The target is a 4'-phosphopantetheinyl transferase domain-containing protein from Amycolatopsis.

Target sequence, possibly a single domain of the protein: MTTLVGVDALRVAELDLLARRGWFLKFLFSQEEIDDLATAGSVCLACRFAAKEAVLKMLRTCLSGSVPPAQIVLRRSGAGATSVELRGAASERARALGIERVDVSISCERGLVIAVALGTA

Starting nanobody, numbered sequentially rather than by an antibody scheme: QVQLVESGGGSVQAGGSLRLSCAASGYTLSRVTMGWFRQAPGKEREGVAALLTIFGRGYYADSVKGRFTVSLDNAKNTVYLQMNSLKPEDTALYYCAARIGRLQETLEPEEYNYWGQGTQVTVSA

Computed backbone of the complex, before any changes:
């Protein structure tokens, strides 16, 4: 059974100057996600950034790589969990690595965000 | 401690090209802002290019857009400034700088915490 893991950690403050830049938001998020984030604070943004980083690391690539982060779509699911939908190049890369399901877990405490992505066959 | 060492400076005729290197030790450049600055005699230090390394995103002064390109080689922990179509007004002492902590695309020298010693670029007519 194939299992891949990606982890990212960051302080919310690392992103606070970028958080309001239009280019940054359009690079990072699908339009669907931007609509969900219309009133989100810097903590919500950092959480989603860390989750996308964790997924990219699980897919063995990076933010400057060939997988646009906007193709890693994060949604809230029941019980407050975050679900992940991979699209386009993200989906293709997951399939090439033998990954059919991606789960993420995000925790934020005292300005520190930790995100873990798990990919399973 | 973070140390930055520039190299690749020299003399070239107008229209020529040079590639400057900035090798870093004591810190991995994977999630920082790197900047290139220059100072001609009698002038203030000015920002030339900046790179948000995690995104591979370059930001340039208007005077060099389309001629200069900044990039990172993660394996060598080295930032490059490729300078094409050089002009006599590009003559200056060129500095590499790093901003660690908060991510910001900026050409303001006061925003950078760590600096190299500089490498001379001379462009003759």
């Amino acid at each position: 059974m194939t299992t891949l893991v990606g982890v990212d950690a960051l302080r919310v403050a690392e992103l606070d100057l970028l958080a309001r830049r239009g280019w940054f938001l359009k690079f990072l998020f699908s339009q669907e996600e931007i609509d969900d984030l219309a009133t989100a604070g810097s903590v919500c943004l950092a959480c989603r950034f860390a989750a996308k980083e964790a997924v990219l690391k699980m897919l063995r690539t990076c933010l400057s790589g060939s997988v646009p982060p906007a193709q890693i779509v994060l949604r809230r699911s029941g019980a407050g969990a975050t679900s992940v939908e991979l699209r386009g190049a993200a989906s293709e890369r997951a399939r090439a690595l033998g990954i059919e399901r991606v789960d993420v877990s995000i925790s934020c405490e005292r300005g520190l965000v930790i995100a873990v992505a798990l990919g399973t066959a | 401690q973070v140390q930055l060492v520039e190299s690749g400076g020299g003399s070239v005729q107008a229209g020529g090209s040079l590639r400057l290197s900035c090798a870093a030790s004591g810190y991995t450049l994977s999630r920082v802002t790197m900047g290139w600055f220059r100072q001609a005699p009698g002038k203030e230090r000015e920002g030339v290019a900046a790179l948000l390394t995690i995104f591979g995103r370059g930001y340039y002064a208007d005077s060099v857009k389309g001629r200069f390109t900044v990039s990172l080689d993660n394996a060598k922990n080295t930032v490059y400034l490729q300078m094409n179509s050089l002009k006599p007004e590009d003559t200056a002492l060129y500095y590499c700088a790093a901003r660690i902590g908060r991510l910001q695309e900026t050409l303001e020298p006061e925003e950078y915490n760590y600096w190299g010693q500089g490498t001379q670029v001379t462009v003759s007519a």

All structures and effects described here come from computational predictions of the interface, not from measurements.

## Trial 1: Arg31→Asp and Gly101→Pro

Combining Arg31→Asp in the binder's CDR1 with Gly101→Pro in CDR3 gave a large predicted loss. Arg31 had formed salt bridges with the target's Asp8, Glu14 and Glu53 and a hydrogen bond to its Ala9 backbone, while Gly101 only grazed Glu14. The variant could not be placed reliably. Aspartate might be repelled by these acidic residues, and proline might distort the loop, but their effects were not separated.

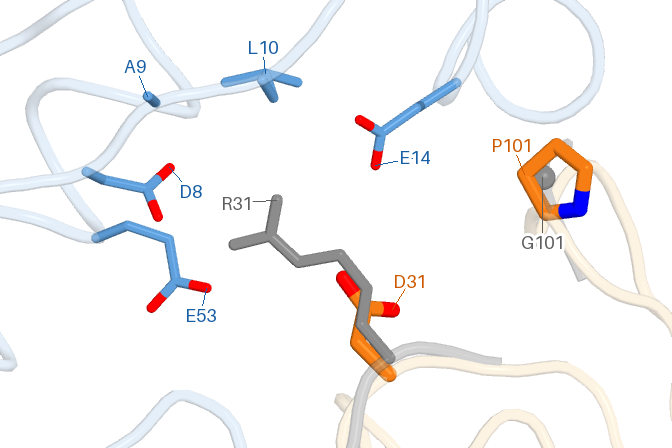
Arg31→Asp and Gly101→Pro overlaid on the earlier pose, with old side chains gray, new ones orange, and target residues, including Asp8, Glu14 and Glu53, blue. Dashes in these pictures mark polar contacts in a single prediction; the description keeps to bonds found in a majority of the models.

## Trial 2: Arg31→Leu

With Arg31→Leu alone, the nanobody was predicted to bind far more weakly than the starting sequence, which remained the working design. No dependable complex emerged. Leucine's side chain offers neither charge nor hydrogen bond donors, which suggests that the target's acidic patch needs a complementary partner here.

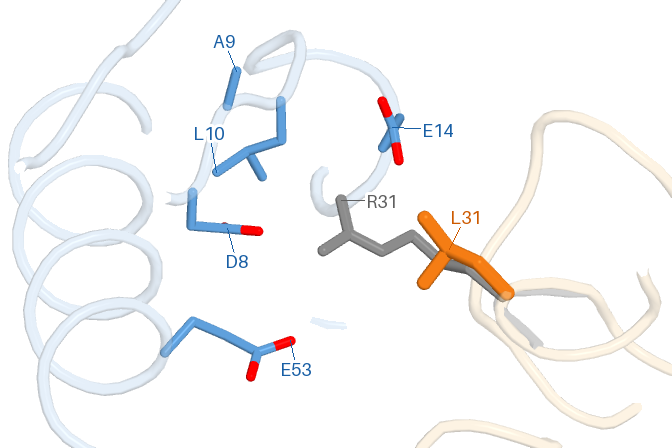
Arg31→Leu overlaid on the earlier pose, beside target Asp8, Ala9, Glu14 and Glu53.

## Trial 3: Arg31→Lys and Ile54→Val

Arg31→Lys with Ile54→Val in CDR2 left predicted binding essentially unchanged, and neither was kept. Lysine lost the salt bridge to target Glu14 but preserved those to Asp8 and Glu53, along with the Ala9 hydrogen bond. Valine rested against target Leu63, as isoleucine had. Positive charge at position 31 thus seemed to matter more than arginine's exact shape.

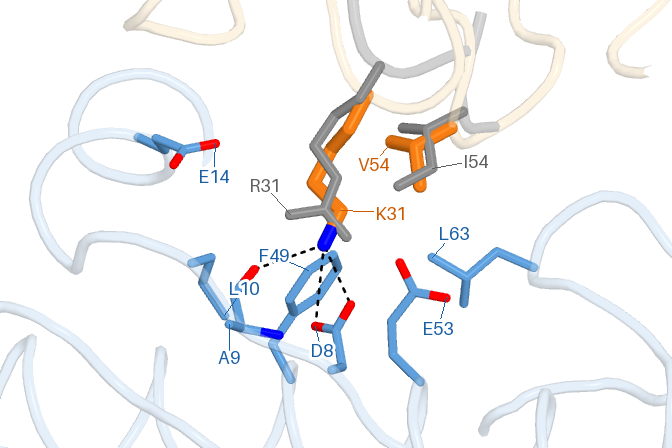
Arg31→Lys and Ile54→Val with target Asp8, Glu14, Glu53 and Leu63.

## Trial 4: Arg57→Trp and Gly101→Ala

The pairing of Arg57→Trp in CDR2 with Gly101→Ala was computed to be highly unfavorable. Arg57 had lain against target Trp23, and Gly101 had made only glancing contact with Glu14. The new complex was too uncertain to interpret. Tryptophan may have been too bulky, or CDR3 may need the backbone freedom of glycine.

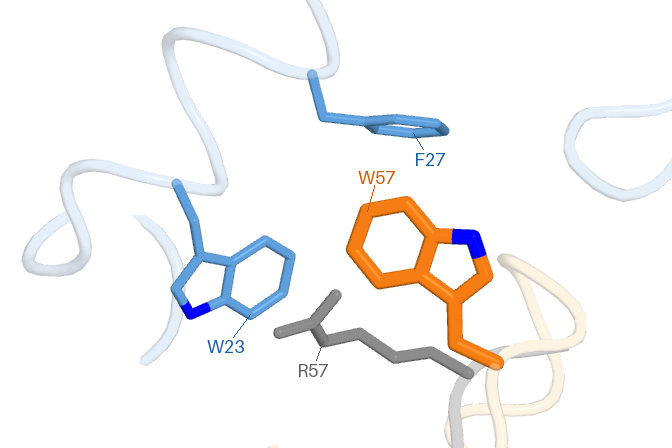
Arg57→Trp beside target Trp23 and Phe27.

## Trial 5: Arg57→Tyr

Predicted binding was about the same after Arg57→Tyr, so the working design kept arginine. Tyrosine took over the contact with target Trp23, and the binder's Leu52 gained one with Leu18. Both a guanidinium group and an aromatic ring can lie against tryptophan, which may explain the even exchange.

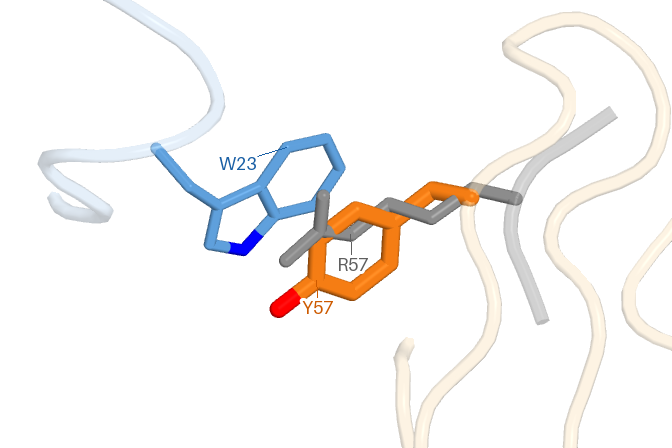
Arg57→Tyr next to target Trp23.

## Trial 6: Arg57→Tyr and Arg102→Phe

When Arg57→Tyr was joined by Arg102→Phe in CDR3, predicted binding was greatly reduced. Arg102 had formed a salt bridge with target Asp16 and leaned on Leu17, whereas the variant had no well-defined binding position. Because Tyr57 alone was tolerated, suspicion fell on Phe102, perhaps because a rigid, nonpolar ring suits this partly charged stretch of helix poorly.

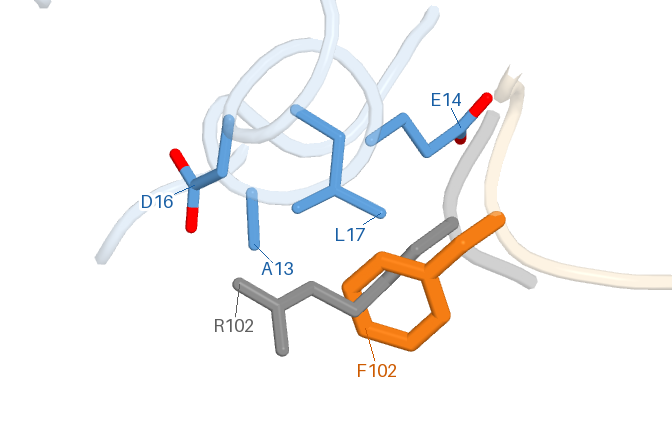
Arg102→Phe with target Ala13, Glu14, Asp16 and Leu17.

## Trial 7: Ile54→Phe

Ile54→Phe was predicted to strengthen binding and entered the working design. Isoleucine had reached only target Leu63. Phenylalanine also met Leu18, Phe24, Phe27 and Phe49, and its backbone formed a hydrogen bond with that of Ser64. The larger side chain appeared to fill a hydrophobic pocket, partly replacing the binder's Phe55, which gave up its contacts with Leu18 and Phe24.

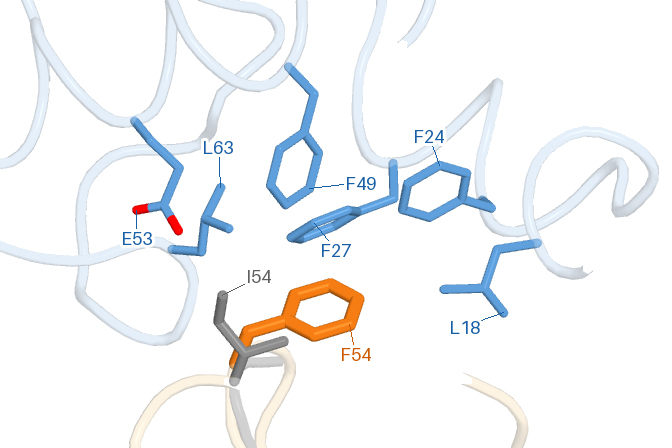
Ile54→Phe among target Leu18, Phe24, Phe27, Phe49 and Leu63.

## Trial 8: Ser30→Arg

Ser30→Arg in CDR1 brought a predicted loss and was set aside. Serine had made no consistent contact. Arginine formed salt bridges with target Asp8 and Glu53 but also pressed against the positively charged Lys57. Repulsion may have outweighed attraction in this setting, though the contacts alone do not settle the matter.

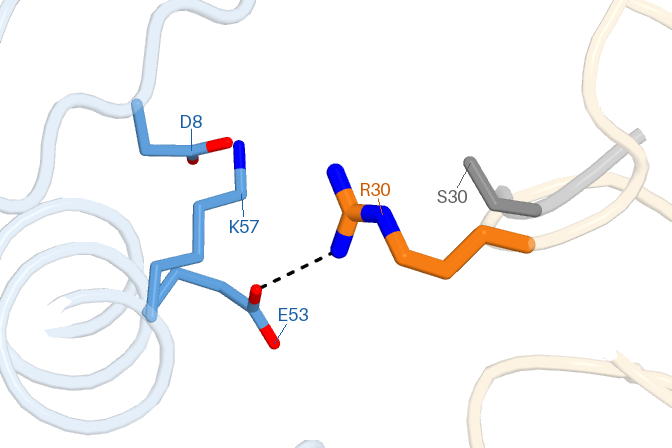
Ser30→Arg near target Asp8, Glu53 and Lys57.

## Trial 9: Gly101→Ser and Glu105→Gln

Together, the CDR3 mutations Gly101→Ser and Glu105→Gln were predicted to weaken binding severely. Glu105 had formed a salt bridge with target Arg21, which neutral glutamine cannot reproduce, and serine could have restricted the loop at position 101. With no trustworthy structure of the variant complex, either explanation remained possible.

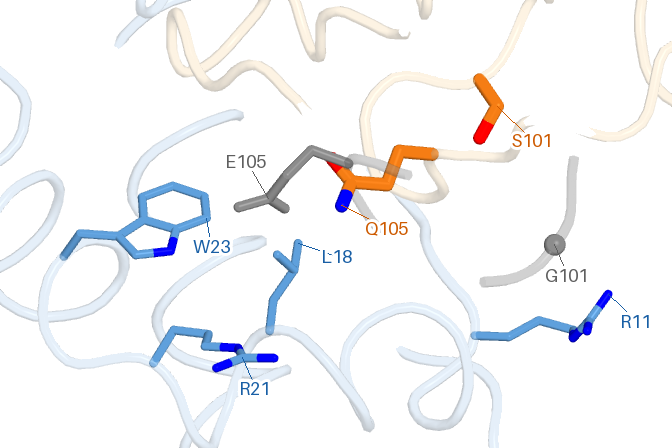
Gly101→Ser and Glu105→Gln with target Leu18, Arg21 and Trp23.

## Trial 10: Phe55→Leu and Tyr59→Trp

A variant carrying Phe55→Leu and Tyr59→Trp in CDR2 was predicted to bind more tightly and became the working design. Phe55 had touched target Trp23 and Phe27, and leucine added Phe24 and Leu63. Trp59 reached Trp23, where tyrosine had lacked a steady partner. Elsewhere, the binder's Leu52 gained contact with Leu18, while Arg31 lost its bridge to Glu14 and Phe54 its hydrogen bond to Ser64. Better hydrophobic packing plausibly outweighed these losses, but neither mutation can be credited alone.

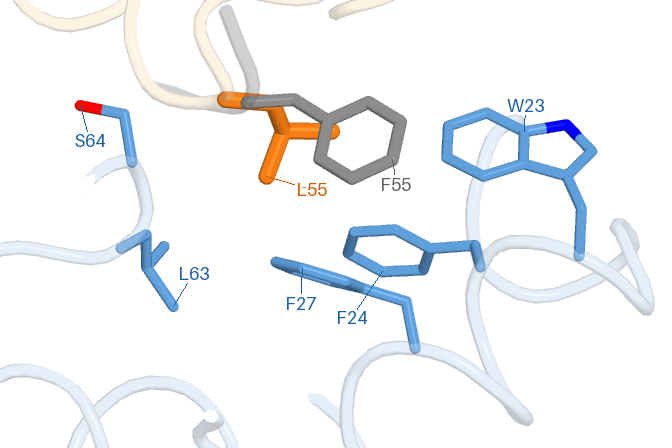
Phe55→Leu among target Trp23, Phe24, Phe27 and Leu63.

## Trial 11: Leu55→Val and Glu105→Pro

Predicted binding was reduced by Leu55→Val with Glu105→Pro. The shorter valine still met target Trp23 and Phe27 but no longer reached Phe24 or Leu63. Proline merely brushed Leu18, giving up glutamate's salt bridge to Arg21 and its hydrogen bond and packing with Trp23. The binder's Arg31 and Phe54 recovered their links to Glu14 and Ser64, apparently without making up the difference.

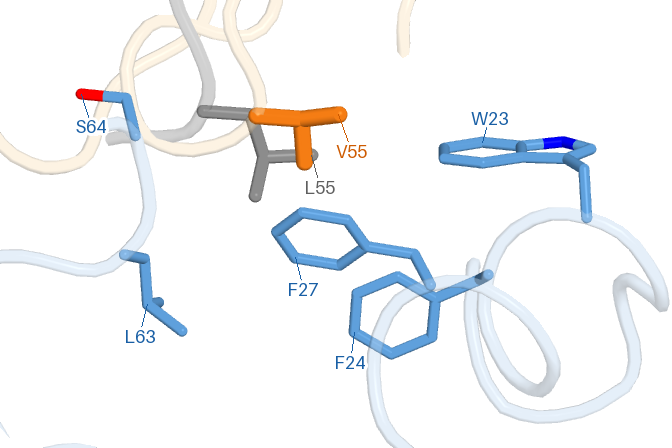
Leu55→Val facing target Trp23, Phe24, Phe27 and Leu63.

## Trial 12: Arg102→Gly

Arg102→Gly was computed to be roughly neutral and was not adopted. Removing the side chain erased the salt bridge with target Asp16 and the contact with Leu17, leaving only a faint touch on Glu14. Those interactions therefore seemed dispensable, and the loss in trial 6 more likely came from adding phenylalanine than from removing arginine.

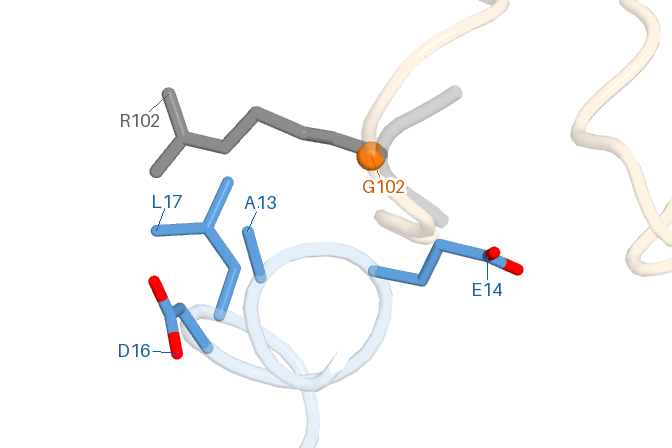
Arg102→Gly alongside target Glu14, Asp16 and Leu17.

## Trial 13: Phe54→Thr and Leu103→Ile

A large predicted loss followed Phe54→Thr with Leu103→Ile. Phe54 had nestled among target Leu18, Phe24, Phe49 and Leu63, whereas the small, polar threonine only skimmed the pocket. In CDR3, Ile103 preserved leucine's backbone hydrogen bond with target Glu14 and its contact with Leu18. The vacated pocket was the likelier cause, although the mutations were not tested separately.

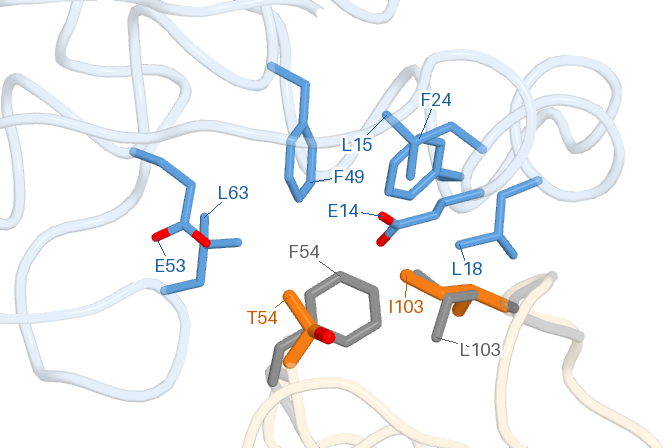
Phe54→Thr and Leu103→Ile with target Glu14, Leu18, Phe24, Phe49 and Leu63.

## Trial 14: Ser30→Arg and Arg99→Lys

Ser30→Arg, this time with Arg99→Lys in CDR3, improved predicted binding, and both joined the working design. Unlike serine, Arg30 bridged to target Asp8 and Glu53. It remained near Lys57 but did not press against it as in trial 8. Lys99 had no persistent contact, where arginine had grazed Leu17. The reversal from trial 8 could reflect Lys99 or the intervening CDR2 mutations, a reminder that a mutation is always judged within a particular sequence.

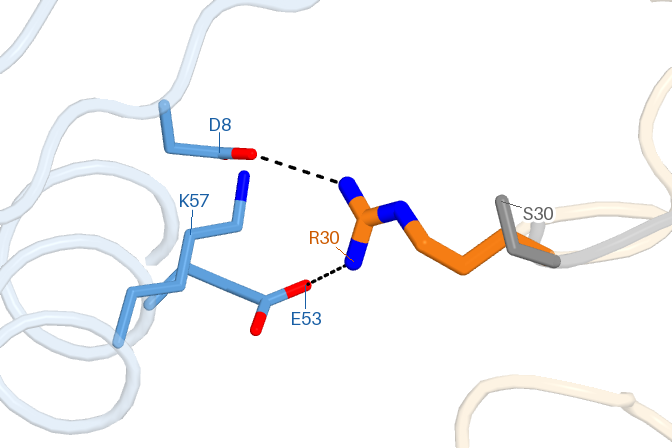
Ser30→Arg with target Asp8, Glu53 and Lys57.

## Trial 15: Arg30→Glu and Arg31→Asn

The double mutation Arg30→Glu and Arg31→Asn was computed to be strongly unfavorable. Both arginines had paired with target Asp8 and Glu53, and without them the nanobody found no convincing placement. Turning this positive stretch of CDR1 negative probably set it against the acidic patch.

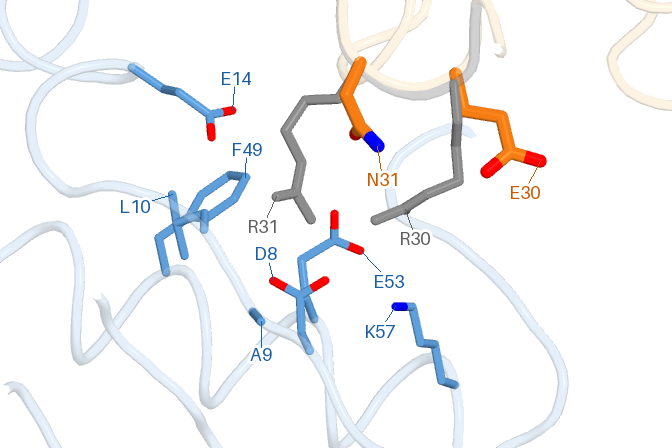
Arg30→Glu and Arg31→Asn overlaid on the earlier pose, near target Asp8, Glu14, Glu53 and Lys57.

## Trial 16: Phe54→Tyr

Phe54→Tyr sharply reduced predicted binding. Tyrosine kept contact with target Phe49 and Leu63 and formed a hydrogen bond to Glu53, but lost Leu18 and Phe24. Meanwhile, the binder's Arg31 traded its salt bridge with Glu53 for one with Glu14. The added hydroxyl seemed to draw the ring away from its hydrophobic partners and disturb the neighboring charges, costing more than the new hydrogen bond returned.

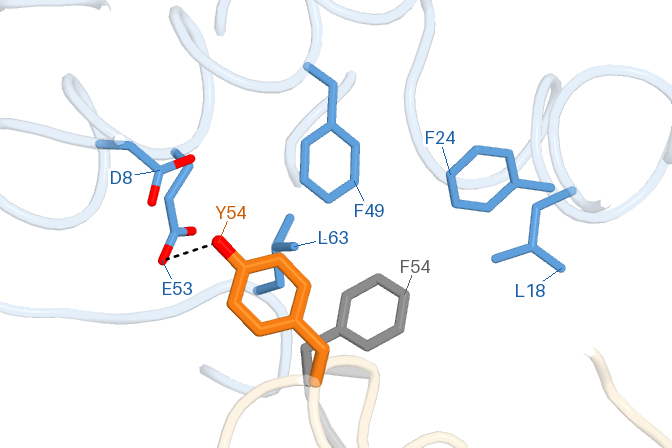
Phe54→Tyr among target Leu18, Phe24, Phe49, Glu53 and Leu63.

## Trial 17: Arg30→Tyr and Leu55→Ile

Arg30→Tyr with Leu55→Ile made little difference to predicted binding, and the working design stood. Tyrosine replaced the salt bridges to target Asp8 and Glu53 with a hydrogen bond and packing against Glu53. Isoleucine retained Trp23, Phe27 and Leu63 but lost Phe24. Removing a positive charge near target Lys57 may have helped offset the lost interactions.

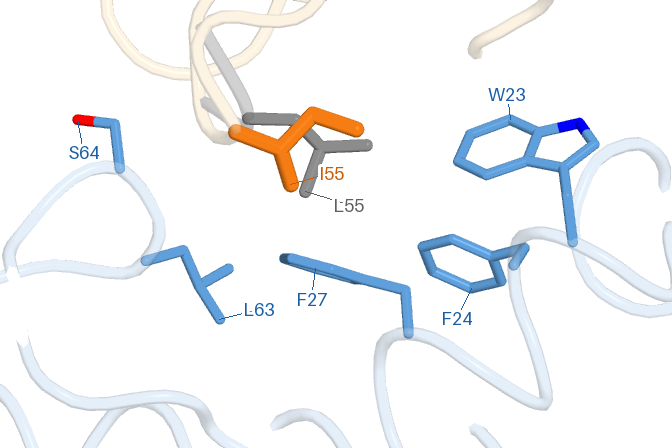
Leu55→Ile beside target Trp23, Phe24, Phe27 and Leu63.

## Trial 18: Leu103→Val and Glu105→Trp

With Leu103→Val and Glu105→Trp, the nanobody was predicted to bind much more weakly. Valine maintained the backbone hydrogen bond to target Glu14 and the contact with Leu18. Tryptophan found no stable partner, forfeiting glutamate's interactions with Arg21 and Trp23, and the binder's Arg30 also lost its bridge to Glu53. The contacts pointed toward position 105, without excluding a cost from valine.

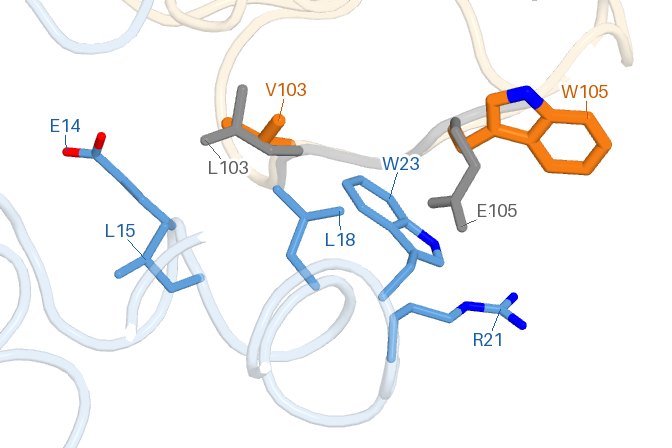
Leu103→Val and Glu105→Trp with target Glu14, Leu18, Arg21 and Trp23.

## The final design

The best design overall came from trial 14 and was predicted to bind far more tightly than the starting nanobody, with a confidently modelled interface. It carried Ser30→Arg, Ile54→Phe, Phe55→Leu, Tyr59→Trp and Arg99→Lys.

Final sequence: QVQLVESGGGSVQAGGSLRLSCAASGYTLRRVTMGWFRQAPGKEREGVAALLTFLGRGWYADSVKGRFTVSLDNAKNTVYLQMNSLKPEDTALYYCAAKIGRLQETLEPEEYNYWGQGTQVTVSA

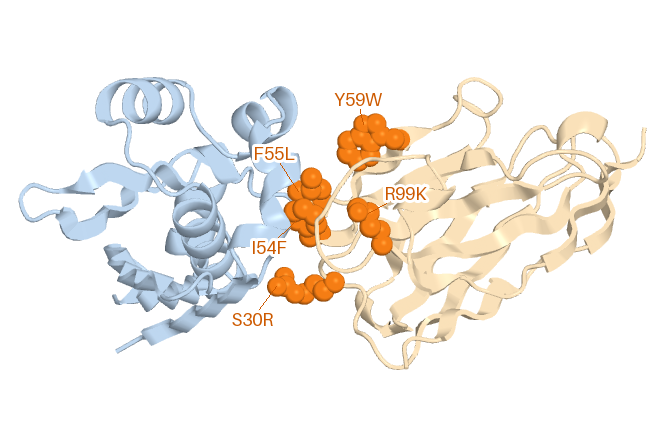
The final complex, with the target pale blue, the binder pale orange, and side chains that differ from the start shown as orange spheres.

## What this target wants

In CDR1, the predictions favor a positive side chain at binder position 31, arginine or lysine, facing target Asp8 and Glu53. Position 30 was less demanding, and the outcome with arginine there depended on the surrounding sequence.

In CDR2, they favor phenylalanine at 54, in the pocket formed by target Leu18, Phe24, Phe49 and Leu63. Beside it, leucine or perhaps isoleucine suits position 55, while the binder's Leu52, Arg57 and Trp59 gather around target Trp23.

In CDR3, they favor keeping Glu105 against target Arg21 and Trp23, and Leu103 against Leu18 with its backbone bonded to Glu14. Every variant altering Gly101, Leu103 or Glu105 showed a predicted loss, although each carried a second mutation, so their individual importance remains an inference.

The predictions argue against removing the positive charge at 31, putting a small or polar side chain at 54, even tyrosine, and probably placing a bulky aromatic at 102, where the salt bridge itself appeared expendable.